A methionine on a β-strand marks the binding site of this target, an antibiotic biosynthesis monooxygenase from Actinomycetota. It offers a partner both a nonpolar side chain and a backbone open to hydrogen bonding, and a helical patch completes the site. The binder is a 126-residue nanobody. All structures and binding effects described here are computed, and none is a laboratory measurement.

Target sequence: MVIIAGTIQMDPDKVADAMPAIVALMTATWAEDGCIDYVLSADPVRAGGIRIFEKWESDEALAAHMKAPHMAEFQQKAGDFGITAMSVERFDGATASKLI

Starting nanobody: QVQLVETGGGLVQPGGSLRLSCTASGFSISNAILRWVRQAPGKGLEWLSGIFTSIDFITYADSVKGRFTISRDNAKNTLYLQMNSLQPDDTAVYFCAAVPYREEGTTIYINPMEYWGQGTQVTVSS

Structure prediction before any mutation:
């Protein structure tokens, strides 16, 4: 299982305009084979911050996602969001256990 | 002092091929978000392909997927667009664009200023 976690910082004034593209990306990604979870959400504290959390069954599923048409469409639109920072990490070999 | 210069445009017959070059100065293409864009006569800008160079994340518009290939040569600080199976509706001015960035640890810091080349004309005509 592969975990992706990170942040995007964008122009706070553009978050509302970006949200339809973010929702379209998430919705299309949920239909992909091997997508367990896929979330891009506005940070409630950091204006312009977007929190990223993803779970993928395999490297192959993640690789297919990176080539998907909805990723290319999102990348096209993302040029307009005023992104100033990104920090995205992958965690390999993750095993889930119940905490609560 | 950031500059991008496109070369390799010209006249080609339908079905032909061209390779465009975009040579950068004032930054390293190894740390940039790079893209190719075109503007056909009387039309708006059309995004064609992009590359996030530190992770080699490459994307294509559906209109060119399978026909165009983006690539780079870090030693020459040059981005390429190989264009195959060209048709008359590929006639346009082709631009490269760049957003340089810097890395610190796992964080990428992006200046939102985008730099553009002057463009190179591609004409596909029999």
């Amino acid at each position: 299982m592969v975990i992706i976690a990170g942040t995007i910082q964008m122009d706070p004034d553009k978050v509302a305009d970006a949200m339809p593209a973010i929702v379209a990306l998430m919705t299309a990604t949920w239909a992909e084979d091997g997508c367990i979870d896929y979330v891009l959400s506005a940070d409630p504290v950091r204006a312009g911050g977007i929190r990223i959390f993803e779970k993928w069954e395999s490297d192959e599923a993640l690789a297919a996602h990176m080539k998907a048409p909805h990723m290319a469409e999102f990348q096209q639109k993302a040029g307009d969001f005023g992104i100033t920072a990104m920090s995205v990490e992958r965690f390999d070999g993750a095993t889930a256990s119940k905490l609560i | 002092q950031v500059q991008l210069v496109e070369t390799g445009g010209g006249l080609v017959q339908p079905g032909g091929s061209l390779r465009l070059s975009c040579t950068a100065s004032g930054f390293s293409i190894s740390n940039a978000i790079l893209r190719w864009v075109r503007q056909a006569p009387g039309k708006g800008l059309e995004w064609l392909s992009g590359i996030f160079t530190s992770i080699d994340f490459i994307t294509y518009a559906d209109s060119v997927k399978g026909r165009f290939t983006i690539s780079r040569d870090n030693a020459k600080n040059t981005l390429y667009l190989q264009m195959n199976s060209l048709q008359p509706d590929d006639t346009a001015v082709y631009f490269c664009a760049a957003v340089p960035y810097r890395e610190e640890g796992t964080t990428i810091y992006i200046n939102p200023m985008e730099y553009w080349g002057q463009g190179t004309q591609v004409t596909v005509s029999s």

Residues are numbered sequentially along each chain, without an antibody scheme. The methionine is target Met86, whose backbone pairs with that of Ile108 in the binder's CDR3. In the same loop, Thr106 and Thr107 meet target Ser87, and Ile110 pairs with target Thr84. From CDR2, Phe52 rests against Met86, while Phe57 and Thr59 face the target's helical Met66, Met71, Ala72 and Gln75. Framework Trp47 lies against target Gln76. Each variant is made from, and compared with, the best design so far, called the parent.

## Variant 1: position 107

For binding to the target, p.Thr107Leu is predicted to be strongly detrimental. The parent's threonine sits against target Ser87, and the leucine variant cannot be placed reliably on the target. Threonine is small and β-branched, which suits an extended backbone, so leucine may crowd the site or unsettle this stretch of CDR3.

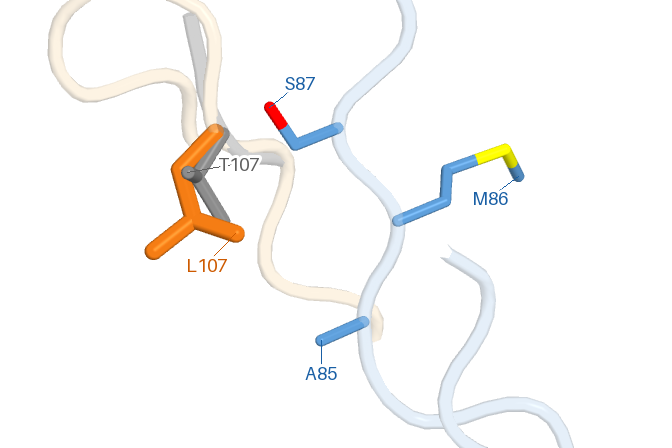
Binder replacement p.Thr107Leu, with the old side chain in gray, the new one in orange, and target Ala85, Met86 and Ser87 in blue. These views use one predicted model apiece and draw its polar contacts as dashes; the discussion ignores those that don't recur across predictions.

## Variant 2: position 57

Applied to this binder, p.Phe57Ser is predicted to harm binding. The CDR2 phenylalanine lies against target Met66 and Met71, whose flexible, sulfur-containing side chains make good partners for an aromatic ring. Serine yields no dependable model of the complex, but the loss of nonpolar surface is a likely cause.

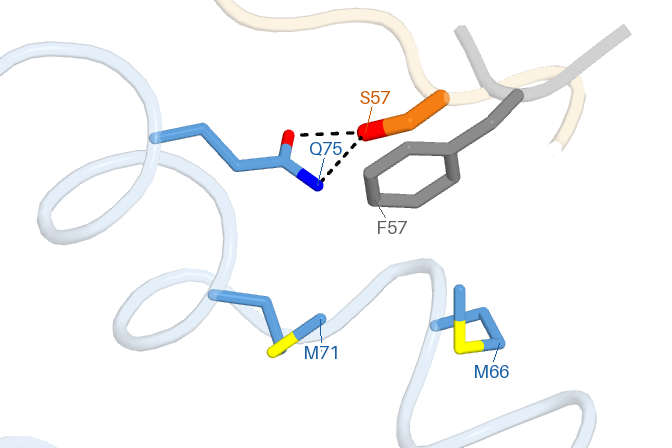
Replacement p.Phe57Ser beside target Met66, Met71 and Gln75.

## Variant 3: position 57

Under p.Phe57Ile, the computed affinity moves downward. Isoleucine is hydrophobic, yet the ring's fit against target Met66 and Met71 gives way to an uncertain binding arrangement. This suggests that size or flatness matters here as well as nonpolar character.

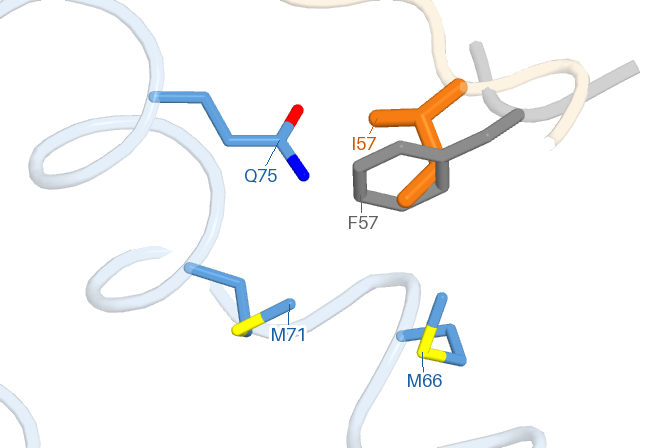
Replacement p.Phe57Ile with target Met66, Met71 and Gln75.

## Variant 4: positions 106 and 107

The predicted effect of p.Thr106His + p.Thr107Leu on binding is severely detrimental. In the parent, Thr106 hydrogen-bonds to target Ser87 and touches Glu89, while Thr107 also leans on Ser87. The new contacts cannot be assigned with confidence. Since Leu107 alone produces a large loss, the result says little about histidine.

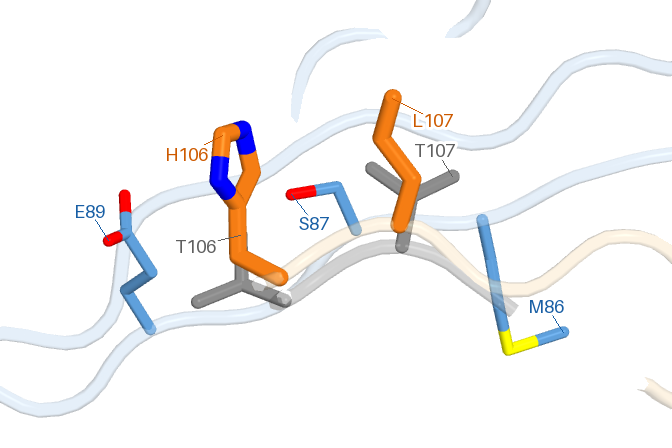
Replacements p.Thr106His + p.Thr107Leu near target Met86, Ser87 and Glu89.

## Variant 5: position 57

Carrying p.Phe57Val, the nanobody is expected to bind more weakly than the parent. No trustworthy placement emerges, and valine is probably too short to cover target Met66 and Met71 as phenylalanine does. Like serine and isoleucine, it is both smaller and nonaromatic.

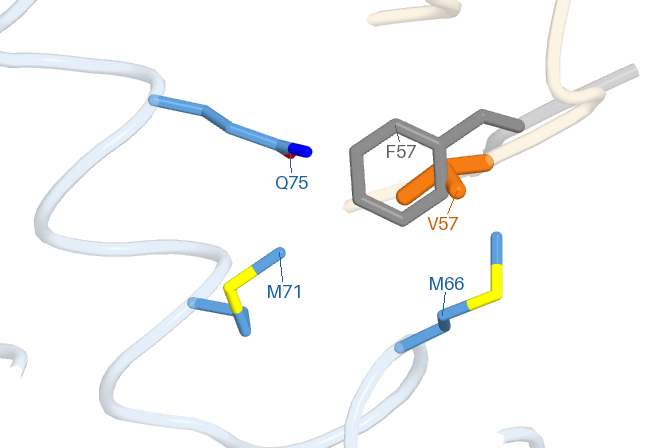
Replacement p.Phe57Val alongside target Met66, Met71 and Gln75.

## Variant 6: positions 101 and 106

Predicted binding with p.Tyr101Thr + p.Thr106Pro holds, and the parent is retained. Neither residue at CDR3 position 101 makes a lasting target contact. Pro106 keeps the hydrogen bond from its backbone to target Ser87, but gives up threonine's side-chain bond and its contact with Glu89. Those side-chain interactions may be dispensable, unless the two replacements offset each other.

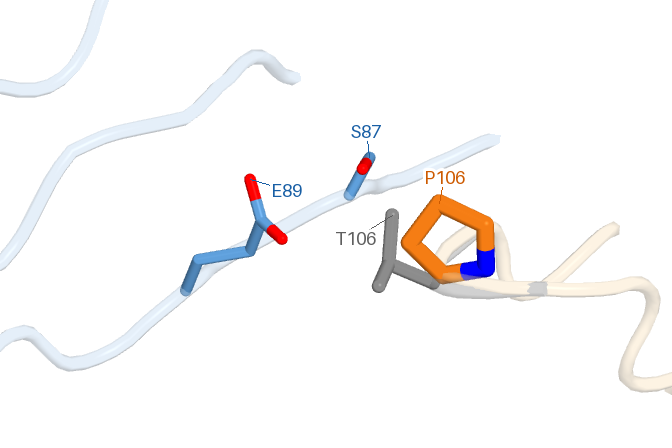
Replacement p.Thr106Pro with target Ser87 and Glu89.

## Variant 7: position 109

For binding to the target, p.Tyr109Gly is computed to be highly detrimental. Tyrosine only grazes target Thr84 and Ala85, and the glycine variant has no well-defined placement, so direct contacts hardly explain a loss this large. Position 109 lies between binder Ile108 and Ile110, which both pair with the target backbone. Glycine's flexibility may loosen that segment.

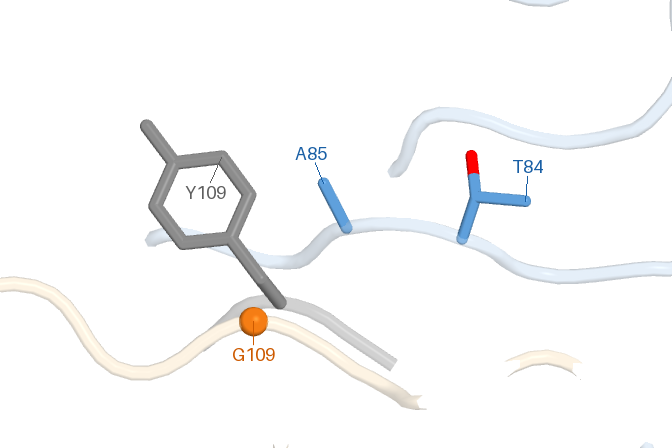
Replacement p.Tyr109Gly, laid onto the parent's pose, with target Thr84 and Ala85.

## Variant 8: position 59

Applied to this binder, p.Thr59Asn is predicted to be beneficial, and this variant becomes the parent. Like threonine, the CDR2 asparagine touches target Ala72 and hydrogen-bonds to Gln75, but it adds a hydrogen bond to the backbone of Met66. An amide reaches farther than threonine's hydroxyl and has separate donor and acceptor groups, which plausibly lets it bridge these parts of the helical patch.

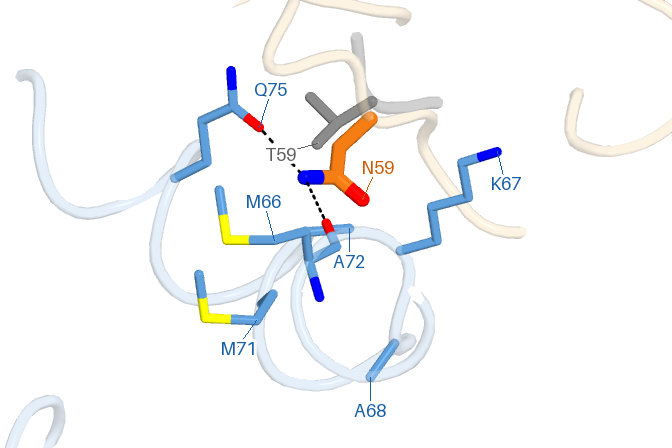
Replacement p.Thr59Asn among target residues including Met66, Ala72 and Gln75.

## Variant 9: position 108

Under p.Ile108Leu, the modelled affinity is essentially unmoved, and isoleucine stays. Both residues make the same backbone-to-backbone hydrogen bond with target Met86. An interaction made through the main chain can reasonably survive a swap between similar side chains.

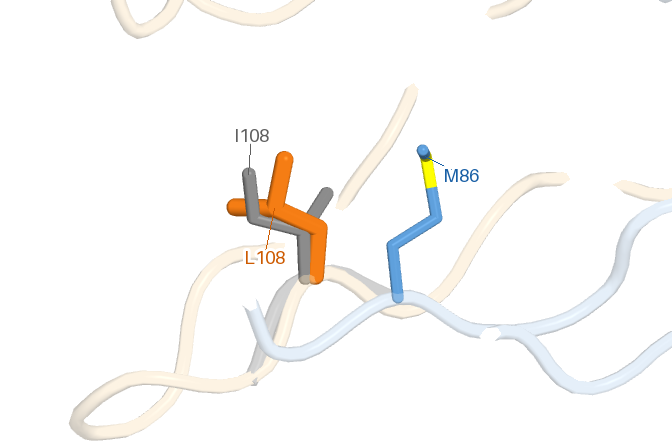
Replacement p.Ile108Leu next to target Met86.

## Variant 10: position 56

The computed effect of p.Asp56Asn on binding is neutral, and it is not carried forward. This CDR2 position has no persistent contact with the target before or after. Asparagine removes a negative charge while keeping nearly the same shape, so that charge appears to matter little.

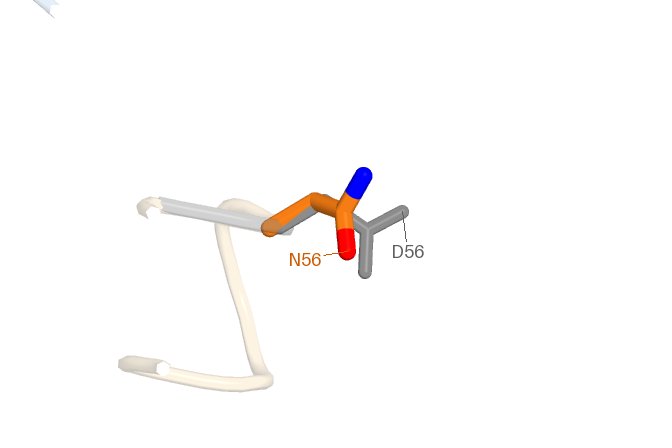
Replacement p.Asp56Asn, with no target residue near enough to be drawn.

## Variant 11: positions 57 and 109

Carrying p.Phe57Ser + p.Tyr109Gln, the nanobody is predicted to be a far weaker binder than the parent. In this parent, Phe57 covers target Met66, Met71 and Gln75, whereas serine merely brushes Met66 and Gln75. Binder Tyr109 rests on target Ala85, whereas glutamine only skims Thr84 and Ala85. Ser57 is already unfavorable alone, and the larger loss hints that Gln109 adds to the damage, although the two comparisons have different parents.

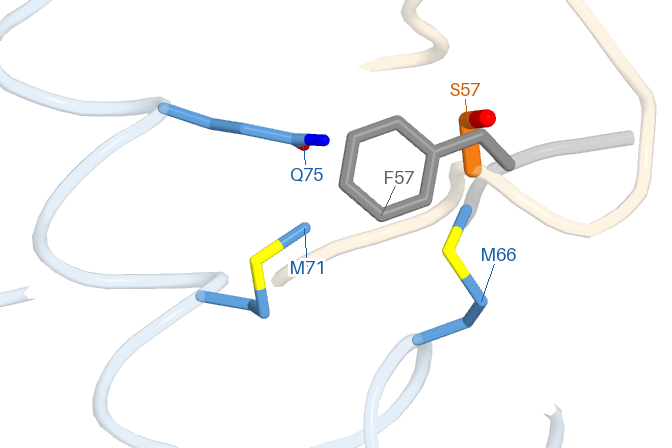
Replacement p.Phe57Ser with target Met66, Met71 and Gln75.

## Variant 12: position 57

Modelled binding with p.Phe57Trp improves, and Trp57 joins Asn59 in the parent. Tryptophan keeps phenylalanine's contacts with target Met66, Met71 and Gln75. Its indole, which has an NH group, also hydrogen-bonds to the Met66 backbone, and its own backbone bonds to Gln75. Elsewhere, binder Pro112 comes to rest on target Thr84. Together with the losses for serine, isoleucine and valine, this suggests a preference for a broad aromatic ring, ideally one that can donate a hydrogen bond.

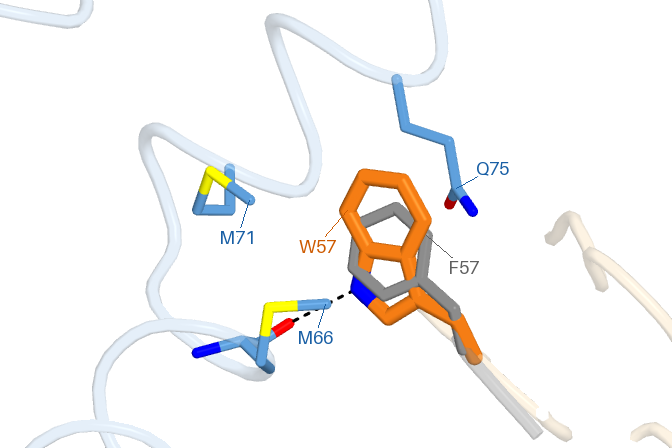
Replacement p.Phe57Trp beside target Met66, Met71 and Gln75.

## Variant 13: position 50

For binding to the target, p.Gly50Tyr is predicted to be neutral, so glycine remains. Tyrosine turns a marginal CDR2 contact with target Gln75 into real packing. Binder Trp47 gains contact with target Ala72 and binder Ile110 with Met86, while binder Pro112 leaves Thr84. Filling space evidently can rearrange an interface without a net benefit.

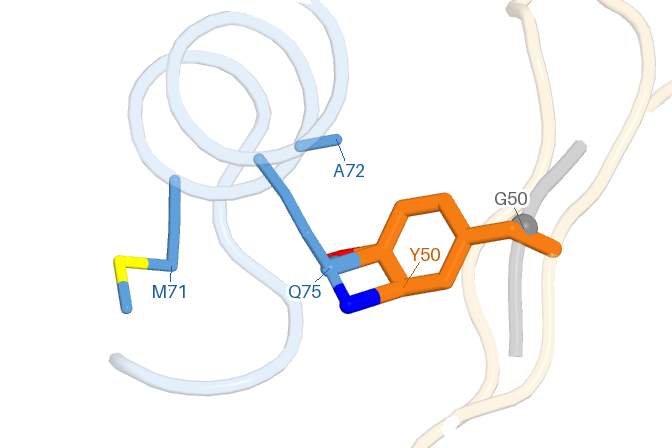
Replacement p.Gly50Tyr near target Met71, Ala72 and Gln75.

## Variant 14: position 110

Applied to this binder, p.Ile110Pro is predicted to leave binding about the same, and it is not kept. Isoleucine lies against target Ile83 and Thr84 and pairs with the Thr84 backbone. Proline, which has no backbone NH, loses that bond and sits against Thr84 and Met86. Binder Ile108 gains packing with Met86, and binder Pro112 loses Thr84. The new packing, or proline's rigidity, may compensate for the missing bond.

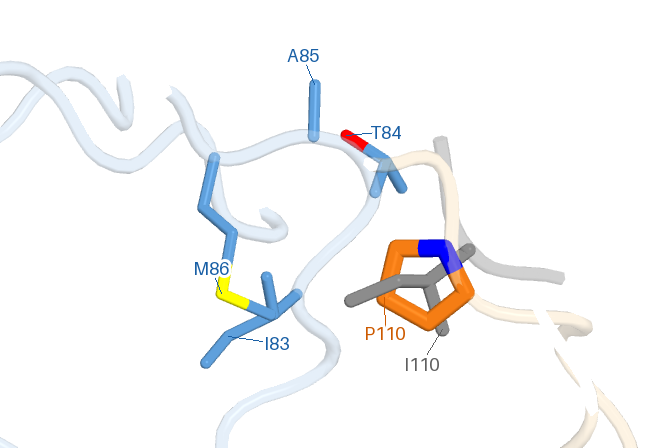
Replacement p.Ile110Pro along target Ile83, Thr84, Ala85 and Met86.

## Variant 15: position 112

Under p.Pro112Phe, the predicted affinity falls. The CDR3 proline touches target Thr84, while phenylalanine lies against Gly82 and Ile83 instead. That shift alone does not explain the loss. Proline may help hold the loop's shape, or the bulky ring may fit awkwardly here.

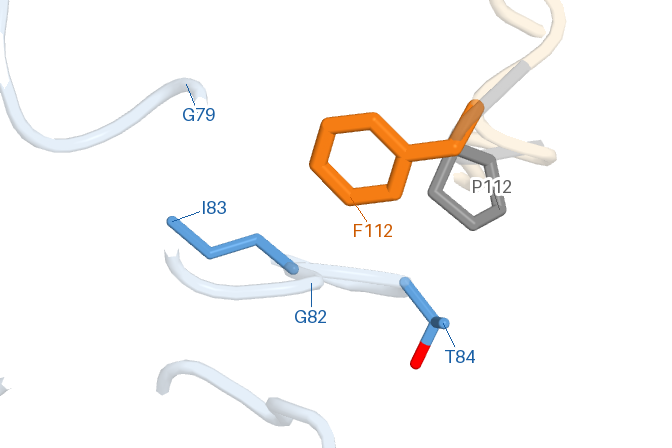
Replacement p.Pro112Phe with target Gly79, Gly82, Ile83 and Thr84.

## Variant 16: positions 109 and 112

The modelled effect of p.Tyr109Phe + p.Pro112Phe on binding is unfavorable. Binder Phe109 settles onto target Ala85, which this parent's tyrosine touches only lightly. Binder Phe112 keeps proline's contact with target Thr84 and adds Gly82. The outcome resembles that of Phe112 alone, suggesting that Phe109 changes little and that keeping the Thr84 contact cannot make up for replacing proline.

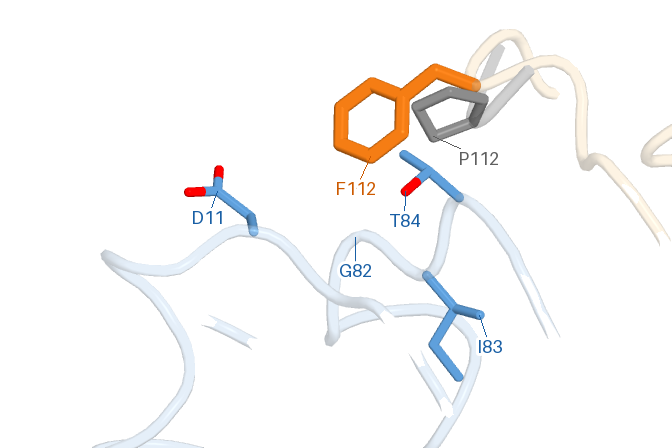
Replacement p.Pro112Phe with target Asp11, Gly82, Ile83 and Thr84.

## Variant 17: positions 106 and 110

Carrying p.Thr106Asn + p.Ile110Leu, the nanobody is expected to bind more strongly than the parent, and both replacements are carried forward. Asn106 preserves the bond from its backbone to target Ser87 and hydrogen-bonds to Glu89, which threonine simply rests against. Leu110 retains isoleucine's packing with target Ile83 and Thr84 and its backbone pairing, while binder Pro112 loses contact with Thr84. An amide donating to a carboxylate is an appealing explanation, but neither replacement is tested alone.

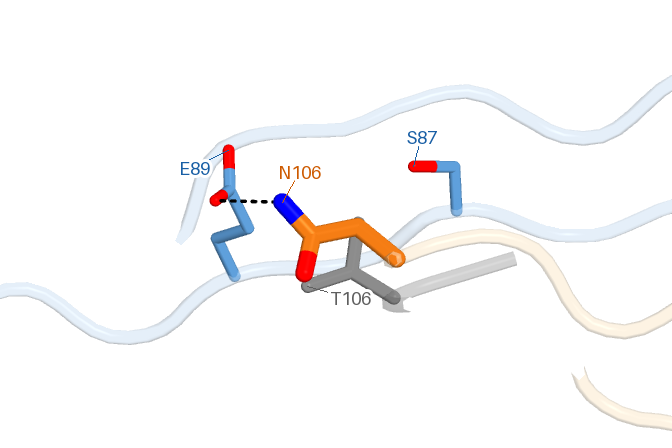
Replacement p.Thr106Asn beside target Ser87 and Glu89.

## Variant 18: positions 58 and 101

Computed binding with p.Ile58Phe + p.Tyr101Thr improves, and both are kept. CDR2 position 58 only grazes target Gln75 with either side chain, and binder position 101 still has no stable target contact. Elsewhere, binder Trp47 gains contact with Gln75, and binder Thr107 loses its packing against target Ser87. These contacts do not clearly account for the gain, which belongs to the pair.

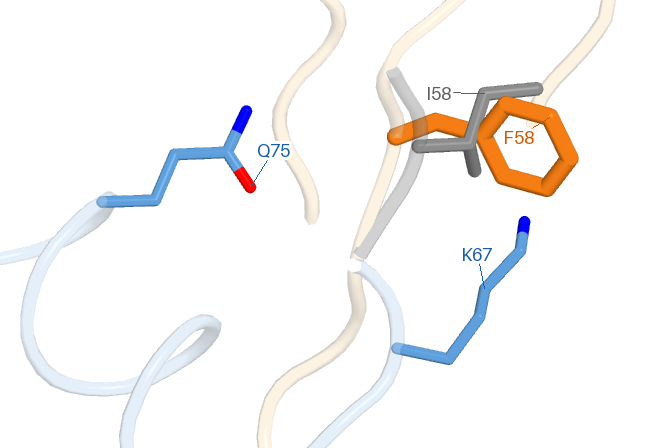
Replacement p.Ile58Phe near target Lys67 and Gln75.

## The resulting design and what the site favors

The best design overall is variant 18, which carries p.Phe57Trp + p.Ile58Phe + p.Thr59Asn + p.Tyr101Thr + p.Thr106Asn + p.Ile110Leu. It is predicted to bind far better than the starting nanobody, and its interface is modelled with confidence.

Final sequence: QVQLVETGGGLVQPGGSLRLSCTASGFSISNAILRWVRQAPGKGLEWLSGIFTSIDWFNYADSVKGRFTISRDNAKNTLYLQMNSLQPDDTAVYFCAAVPTREEGNTIYLNPMEYWGQGTQVTVSS

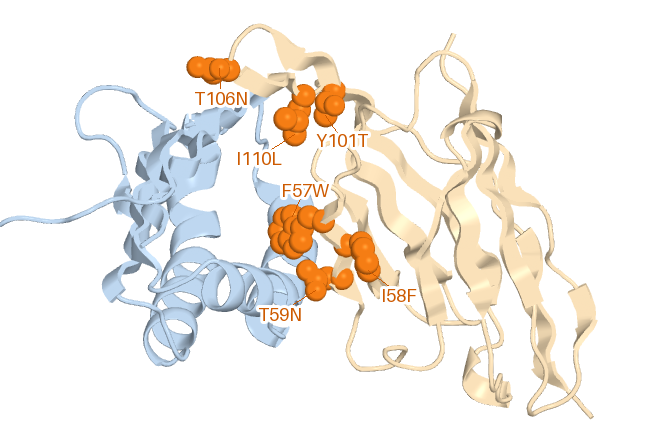
The whole final complex, with the target in pale blue, the binder in pale orange, and side chains that differ from the start as orange spheres.

Against the target's helical patch, the predictions favor a large aromatic residue at binder position 57 and an amide at 59. Tryptophan covers target Met66, Met71 and Gln75, asparagine meets Ala72 and Gln75, and both hydrogen-bond to the Met66 backbone. These are the best-supported preferences, because each is tested alone. Binder Trp47 and Phe52 supply further aromatic packing, though neither is varied.

Along the target's strand, the predictions favor a CDR3 that keeps its shape, with nonpolar residues at 108 and 110 pairing through their backbones with target Met86 and Thr84. Isoleucine and leucine both serve, and proline is tolerated at 110. Around them, the preferred loop has threonine at 107, an aromatic ring at 109 and proline at 112. Asn106 offers target Glu89 a hydrogen bond, but its benefit is seen only together with Leu110, just as that of Phe58 is seen only with Thr101.

The predictions argue against small or aliphatic side chains at binder position 57, leucine at 107, glycine and perhaps glutamine at 109, and phenylalanine at 112. The last three positions make only modest contact with the target, so a light contact is no assurance that a residue can be freely replaced.